Editing a minibinder against a PadR family regulator

A tyrosine set in a helix, close to a histidine and a loop rich in arginine, marks the site studied here on a PadR family transcriptional regulator from Actinomycetes. The binder was a helical protein of 72 residues. All structures and effects described below came from calculation, and none was measured in the laboratory.

Target sequence: MTKQRRSREGLARFGEPGALVLLALSDGPKHGYAITADVKEQTGMQLGPGTLYGSLSKLVDRGLIVALPSEERRRPYEITPAGREALAAHLESWSRVVSTGGRRLGWA

Starting binder: PSKEEYLAQFREAAKEFVANLKAQGIDVPKLAEDLAEYLIDQFQDENGIPEETMDDWFDEFAEVFMEVVAAQ

In silico complex, binder last:
Amino acid sequence: MTKQRRSREGLARFGEPGALVLLALSDGPKHGYAITADVKEQTGMQLGPGTLYGSLSKLVDRGLIVALPSEERRRPYEITPAGREALAAHLESWSRVVSTGGRRLGWA
Amino acid sequence: PSKEEYLAQFREAAKEFVANLKAQGIDVPKLAEDLAEYLIDQFQDENGIPEETMDDWFDEFAEVFMEVVAAQ
Repeated sequence: MTKQRRSREGLARFGEPGALVLLALSDGPKHGYAITADVKEQTGMQLGPGTLYGSLSKLVDRGLIVALPSEERRRPYEITPAGREALAAHLESWSRVVSTGGRRLGWA
Repeated sequence: PSKEEYLAQFREAAKEFVANLKAQGIDVPKLAEDLAEYLIDQFQDENGIPEETMDDWFDEFAEVFMEVVAAQ
């Protein structure tokens, strides 16, 4: 009862989970919890582990990231060149939205 | 808190963690090693456990996680 309705108390989530994962991986390989921590630190958004691992699976399937061999109990993921292209396209698309919205709301 | 107290707390956290992920349709046994690592790292961070201490305890916490997965 607080499930899907909770996200409607404000606007729907702004960041697509896959894009947030790509953003976290854009400066180097990271394992699961480190991805979540980076997303929270950089954007203030929290990725739950279910959303995280669902996104990782989809990104691997689409060739946007790869799972690296485990070293010392951790499995890092790495963004691919295709993943960097997808992130860049996503950011460009949303930069226009943010720019337009900022002007209309009177941001400095 | 003692190691045993942390292990008891971790076991309860793992039960909720696994149940929630299964409810979301995640194949927890398939991802068990990744999920154990995730939860141990999260637990360490939330409880302020020193890195060297959790490194020493890691295998034991991972075994508890695997027991929880096997039981559910």

The target presented G32, Y33, T36, P49, G50, L52 and Y53 on helices, and H31 and the stretch from E72 to R75 on loops. The binder faced them mainly with its second helix. Each mutant was made from, and compared with, the best design up to that point, called the reference. At first this was the starting binder.

1. The edit L31→Q replaced a leucine in the binder's second helix that lay against target Y53. Predicted affinity was essentially unchanged, and the reference was kept. The glutamine only grazed Y53, which suggested that close hydrophobic contact from this position contributed little.

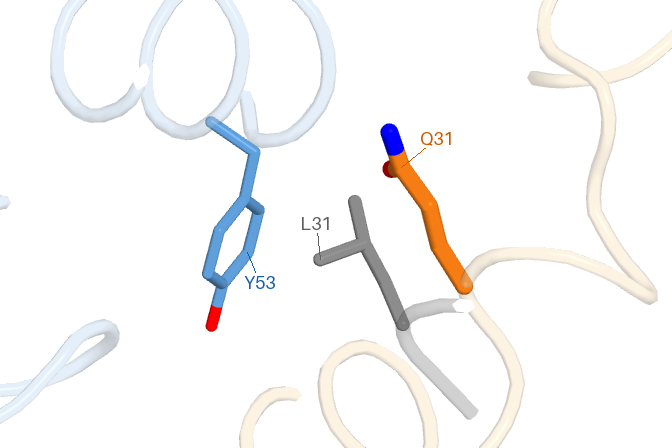
L31→Q beside target Y53, with the old side chain in gray, the new one in orange and target residues in blue. Each close-up shows one of several predicted models, with close polar atoms joined by dashes; only those that persist from model to model count as bonds in the text.

2. Binder L35, one turn farther along, also rested on target Y53 and was given the edit L35→I. The calculation disfavored this mutant. Isoleucine still touched Y53, so the contacts did not explain the loss. Its branch close to the backbone may have suited the helix or the available space less well.

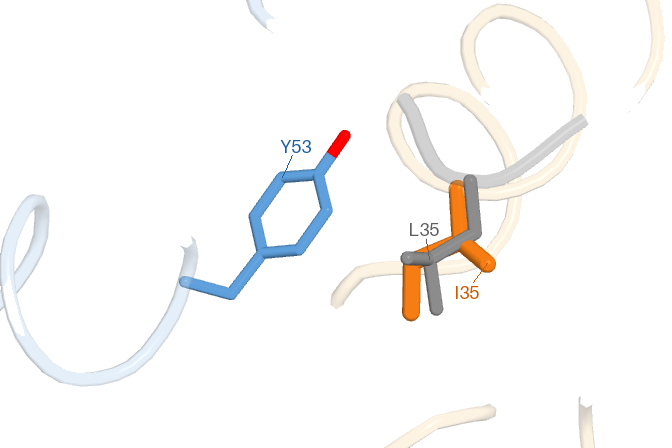
L35→I and target Y53.

3. In the binder's third helix, D55→W put a large aromatic side chain in place of an aspartate that just reached target R73. Predicted affinity was lower. The tryptophan lay against target E72 and R73 and made a backbone hydrogen bond with R73, but binder E37 lost its hydrogen bond to target H31. The added contact probably did not repay that loss and the removal of a negative charge near the arginines.

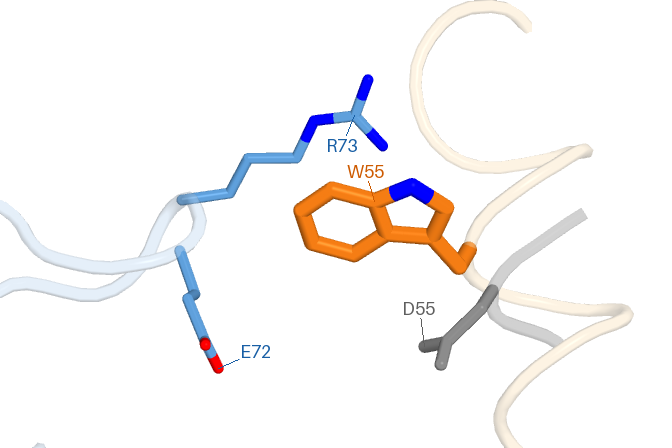
D55→W with target E72 and R73.

4. The next mutant was L21→M/Y38→F/Q42→H. Binder L21, in the first helix, touched target P49, and binder Q42 touched target Y33. Binder Y38 sat among target G32, Y33, T36, P49, L52 and Y53, with a hydrogen bond to T36. The calculation neither favored nor disfavored the combination, and it was not adopted. Methionine reached G50 as well as P49, histidine stayed on Y33, and phenylalanine kept the tyrosine's neighbors without the hydrogen bond. The hydroxyl therefore seemed dispensable, although the other edits could have masked a cost.

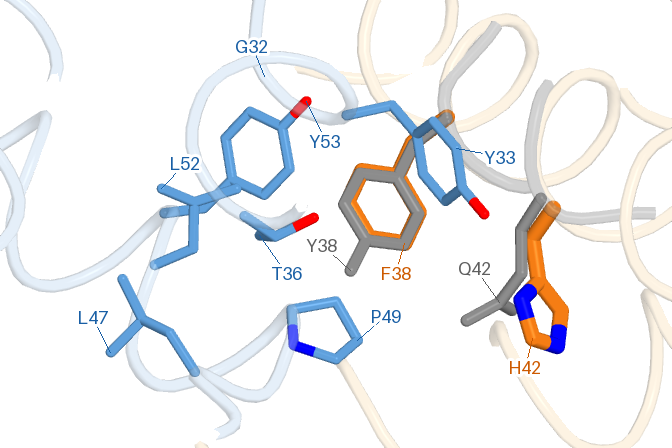
Y38→F/Q42→H with target G32, Y33, T36, L47, P49, L52 and Y53.

5. D41→P altered a second-helix aspartate that contacted target Y33 and formed a salt bridge with target R74. The edit was predicted to diminish binding. Proline kept the contact with Y33 but could not pair with R74. Binder E37 left target H31 and gained contact with R73, and binder Y38 lost its hydrogen bond to target T36. Both the missing charge and proline's tendency to distort a helix were likely causes.

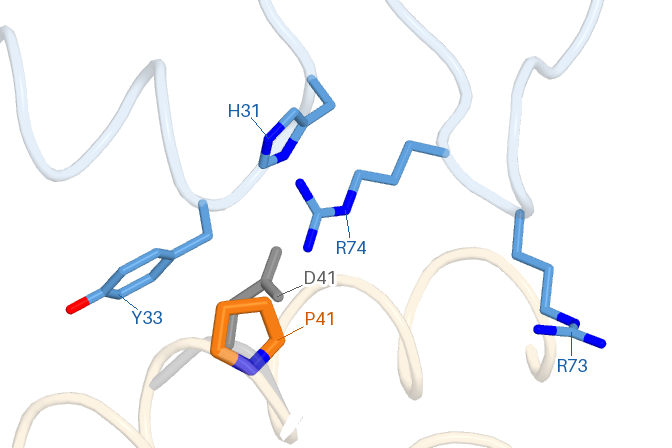
D41→P with target H31, Y33, R73 and R74.

6. E37→M/Y38→P/F58→Q changed the binder's Y38 together with E37, which hydrogen-bonded to target H31 and touched R74, and F58, which leaned on target R73 from the third helix. Predicted affinity was far lower. The mutant could not be placed reliably on the target. Proline in place of the central ring was a plausible cause, but this mutant could not separate it from the other edits.

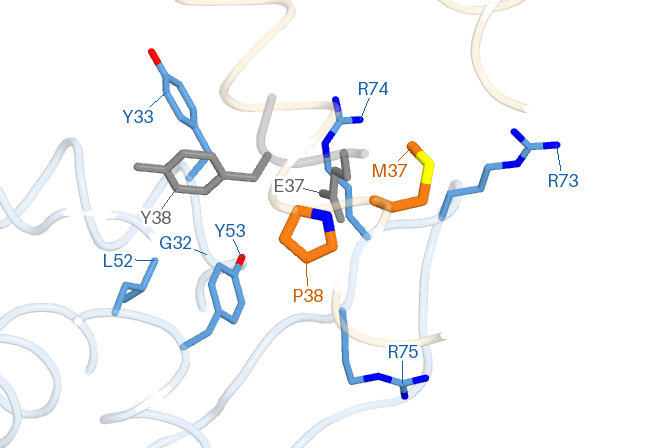
Y38→P/E37→M with target G32, Y33, L52, Y53, R73, R74 and R75.

7. The single edit Y38→D exchanged the binder ring lying between target Y33, P49, L52 and Y53 for a short acid. It was strongly disfavored by the calculation, which gave no dependable arrangement of the complex. Aspartate would probably have left this largely nonpolar pocket unfilled while bringing a charge into it.

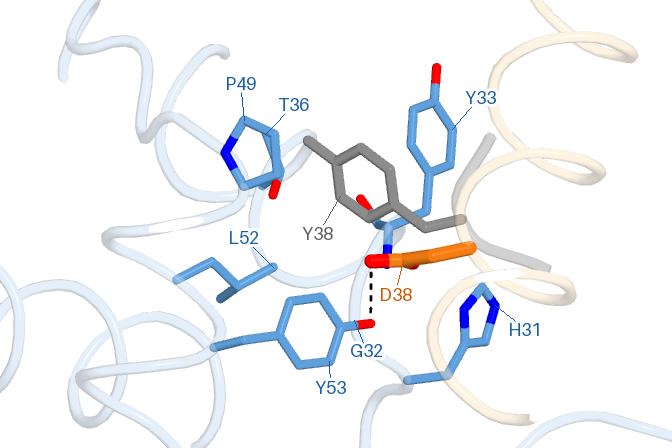
Y38→D with target H31, G32, Y33, T36, P49, L52 and Y53.

8. Y38→R placed a long, positively charged side chain at the same position in the pocket. This edit was predicted to diminish binding sharply, and the position of the binder was again uncertain. Since neither charge was tolerated, whereas phenylalanine had been, the pocket appeared to prefer an uncharged ring.

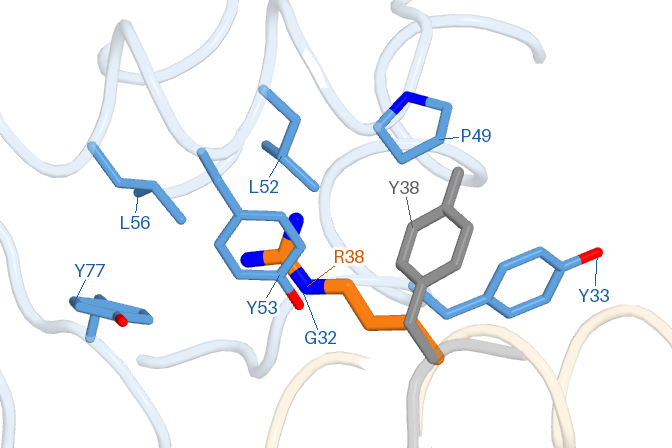
Y38→R, laid onto the earlier design's pose, with target G32, Y33, P49, L52, Y53, L56 and Y77.

9. In Q24→Y/E37→D/Q42→E, the binder residues replaced were Q24, which brushed target G50 and T51, E37, which met target H31 and R74, and Q42, beside target Y33. Predicted affinity stayed about level, so the reference stood. The new tyrosine settled against G50 and T51, and E42 remained on Y33, but the shorter D37 lost H31 and only skimmed R73 and R74. Target Y53 gained contact with binder I26 and lost it with binder D34. Gains and losses may have canceled.

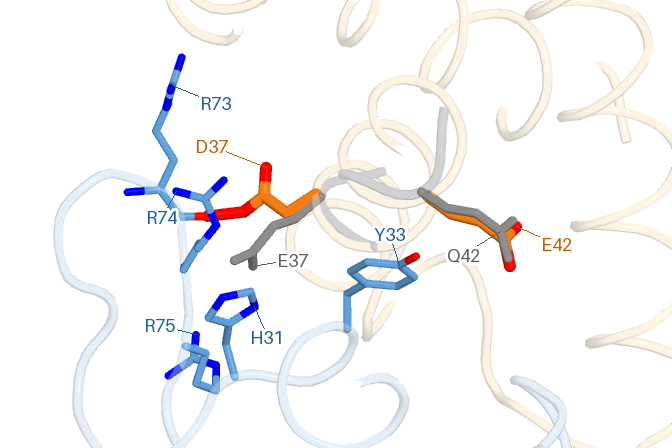
E37→D/Q42→E with target H31, Y33, R73, R74 and R75.

10. F17→Y/D45→G/F58→L involved all three binder helices. F17 had touched target P49, D45 had lain against target Y33 and hydrogen-bonded to it, and F58 had contacted target R73. The calculation heavily disfavored the mutant and yielded no trustworthy complex. Glycine could not have made the side-chain hydrogen bond, and leucine offered arginine no aromatic face, but no single edit could be blamed.

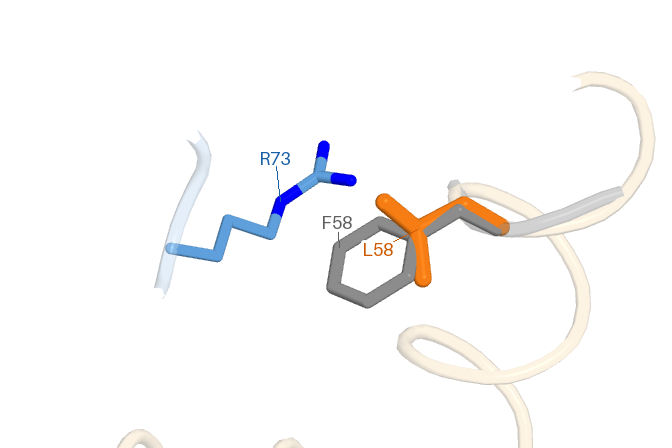
F58→L and target R73.

11. D41→E lengthened by one methylene group the binder acid that touched target Y33 and paired with target R74. Predicted affinity was higher, and this mutant became the reference. Glutamate preserved both interactions and added a hydrogen bond to target H31, while binder E37 ceased to lie against that histidine. The extra reach probably let one carboxylate serve both H31 and R74, consistent with the poorer result for proline at this position.

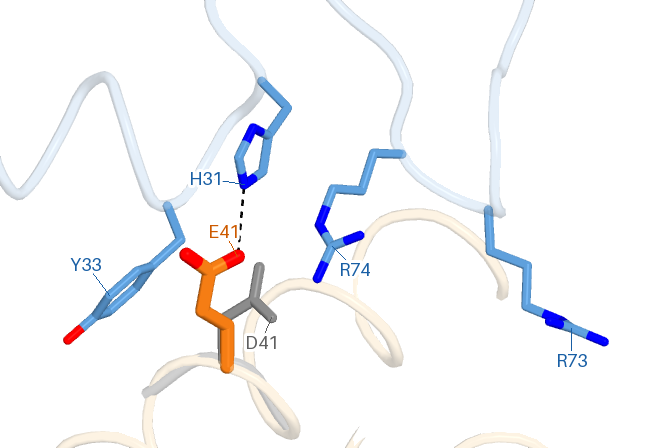
D41→E with target H31, Y33, R73 and R74.

12. On the new reference, L21→F enlarged the first-helix leucine that contacted target P49. The result was a much lower predicted affinity. Phenylalanine touched both P49 and G50, but binder D34 lost contact with target R75, and binder E37 lost a salt bridge that it made with target R74 in this reference. Flexible methionine had reached the same pair without evident harm in mutant 4, so the rigid ring may have shifted the binder away from the arginine loop.

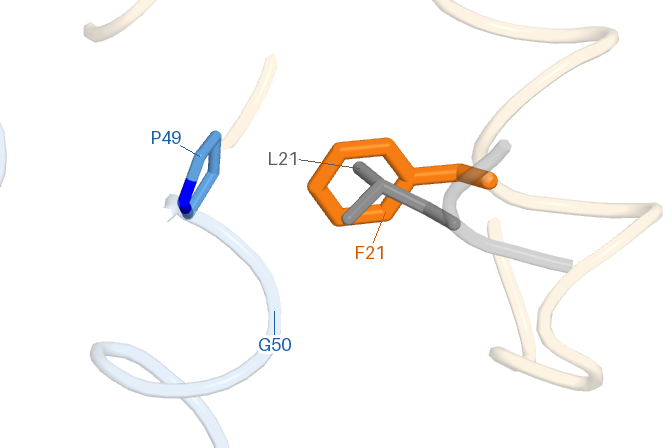
L21→F with target P49 and G50.

13. Y38→F/E51→D/F58→Y combined an edit in the pocket with two in the binder's third helix. Y38 still hydrogen-bonded to target T36, E51 had no consistent partner, and F58 lay on target R73. The combination was predicted to boost binding greatly, and it was carried forward with E41 as the reference. F38 occupied the pocket without the hydrogen bond, Y58 stayed on R73, and D51 formed salt bridges with target R73 and R74. Binder D34 gained a backbone hydrogen bond with target Y53, binder E37 bonded to the backbone of target R75, and binder E41 settled against target H31. Contacts of binder L21 with P49 and binder D34 with R75 faded, as did the salt bridge from E37 to R74. The new charge pairs of D51 offered an attractive explanation, but no edit was tested alone.

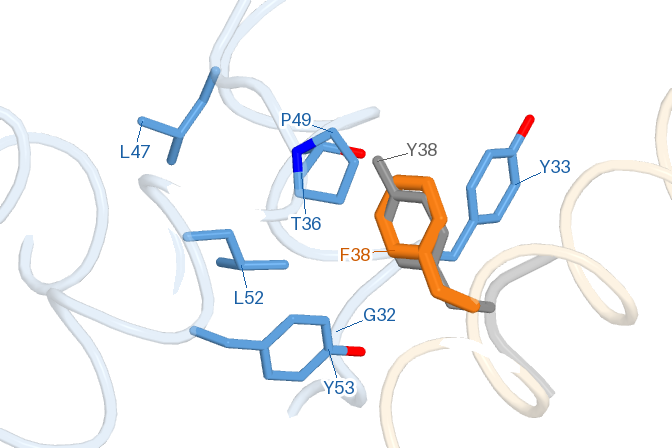
Y38→F with target G32, Y33, T36, L47, P49, L52 and Y53.

14. The mutant D34→T/F38→L/D51→A altered the binder's contact with target Y53 at D34, its pocket ring at F38, and the acid at position 51 that bridged target R73 and R74. Predicted affinity was much lower, with no reliable placement of the binder. Leucine might have filled the pocket incompletely, and alanine could form no salt bridge. Either change, or the helix-weakening threonine, could have contributed.

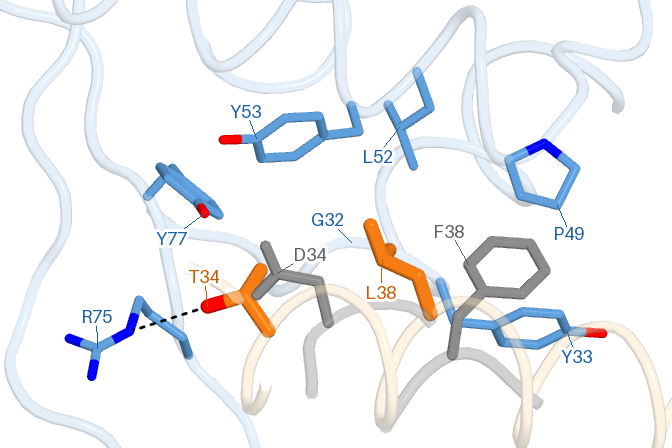
F38→L/D34→T with target G32, Y33, P49, L52, Y53, R75 and Y77.

15. L21→M/Q44→E/D45→E came next. In the reference, binder L21 made only glancing contact with target P49 and G50, Q44 hydrogen-bonded to target R73, and D45 touched and hydrogen-bonded to target Y33. The calculation disfavored this mutant. M21 rested on P49, E44 formed salt bridges with R73 and R74, and E45 kept both interactions with Y33, so the contacts did not account for the decline. The added acid may have crowded those already gathered around the arginines.

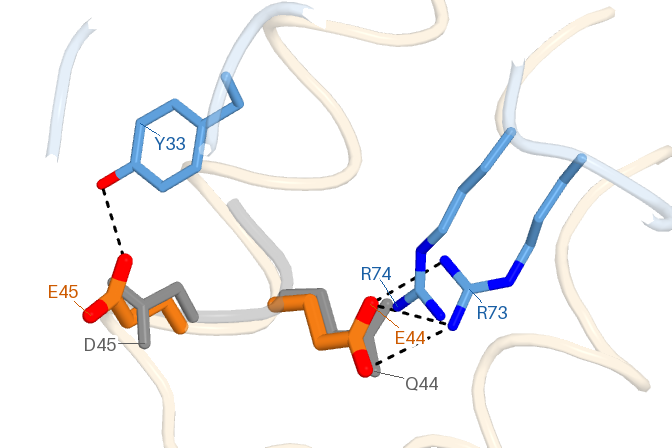
Q44→E/D45→E with target Y33, R73 and R74.

16. L21→M/Q42→H/D45→E paired the same edits at binder positions 21 and 45 with replacement of Q42, another neighbor of target Y33. These edits were predicted to diminish binding substantially. M21 touched target P49 and G50, and H42 touched Y33, while E45 kept the hydrogen bond but no longer lay against the ring. Binder D34 gained contact with target R75 and a hydrogen bond to Y77, and binder E37 traded its bond to the R75 backbone for one to target H31. Binder E41 lost a salt bridge to target R73 and its close contact with R74, so a poorer fit to the arginine loop may have been responsible.

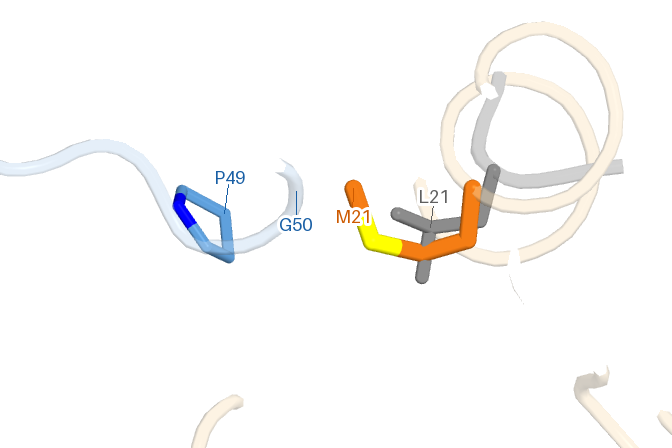
L21→M with target P49 and G50, the old binder laid onto the new pose.

17. In N20→D/Q42→H/D45→E, the edits to the binder's Q42 and D45, both against target Y33, were joined by one at N20, a first-helix residue with no lasting target contact. Predicted affinity was far lower than for the reference. D20 found no steady partner, and H42 and E45 retained the interactions with Y33, leaving the loss unexplained by contacts. D45→E was common to mutants 15 to 17, and Q42→H to the two that fared worse. This cast suspicion on both, although neither was isolated and Q42→H had been tolerated in mutant 4.

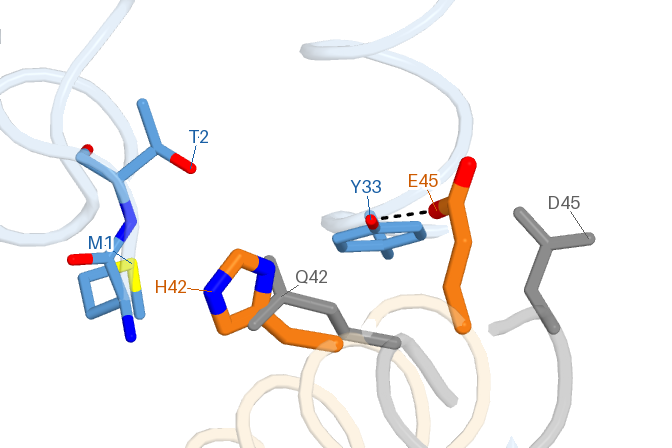
Q42→H/D45→E with target M1, T2 and Y33.

The best design overall was mutant 13, which differed from the starting binder by Y38→F/D41→E/E51→D/F58→Y. Its predicted affinity was far higher than at the start, and its interface was modelled with confidence.

Final binder: PSKEEYLAQFREAAKEFVANLKAQGIDVPKLAEDLAEFLIEQFQDENGIPDETMDDWYDEFAEVFMEVVAAQ

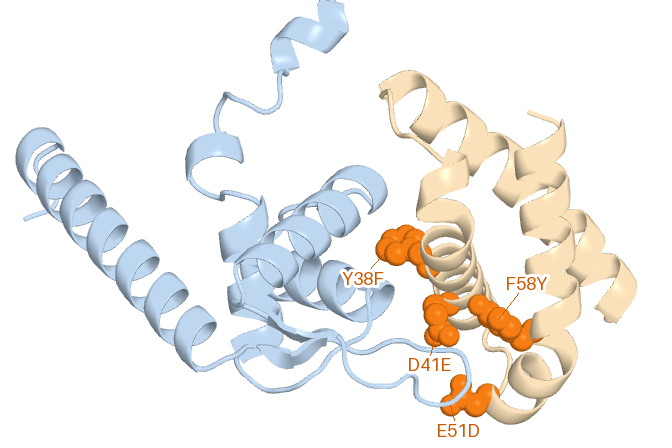
The final complex, with the target in pale blue, the binder in pale orange and the side chains that differ from the start as orange spheres.

For this target, the predictions favored an uncharged aromatic ring at binder position 38, in the pocket formed by target G32, Y33, T36, P49, L52 and Y53. Phenylalanine served without a hydrogen bond to T36. Around the pocket, the best design kept binder F17 on target P49, I26 on G50, and D34 and L35 on Y53, with leucine preferred to isoleucine at position 35. Binder Q42 and D45 lay against target Y33, and the calculations gave no reason to lengthen that aspartate.

At target R73 and R74, the predictions favored well-placed acids. Glutamate at binder position 41, which also reached target H31, was the only edit favored on its own. Binder D51 and D55 supplied further salt bridges, E37 and Q44 made hydrogen bonds to the loop, and M54 and Y58 lay against R73.

The calculations argued against a charge at binder position 38, proline in the second helix, and bulky rings at positions 21 and 55. Extra contacts or salt bridges did not by themselves raise predicted affinity, and the favored design held the aromatic pocket and the arginine loop together.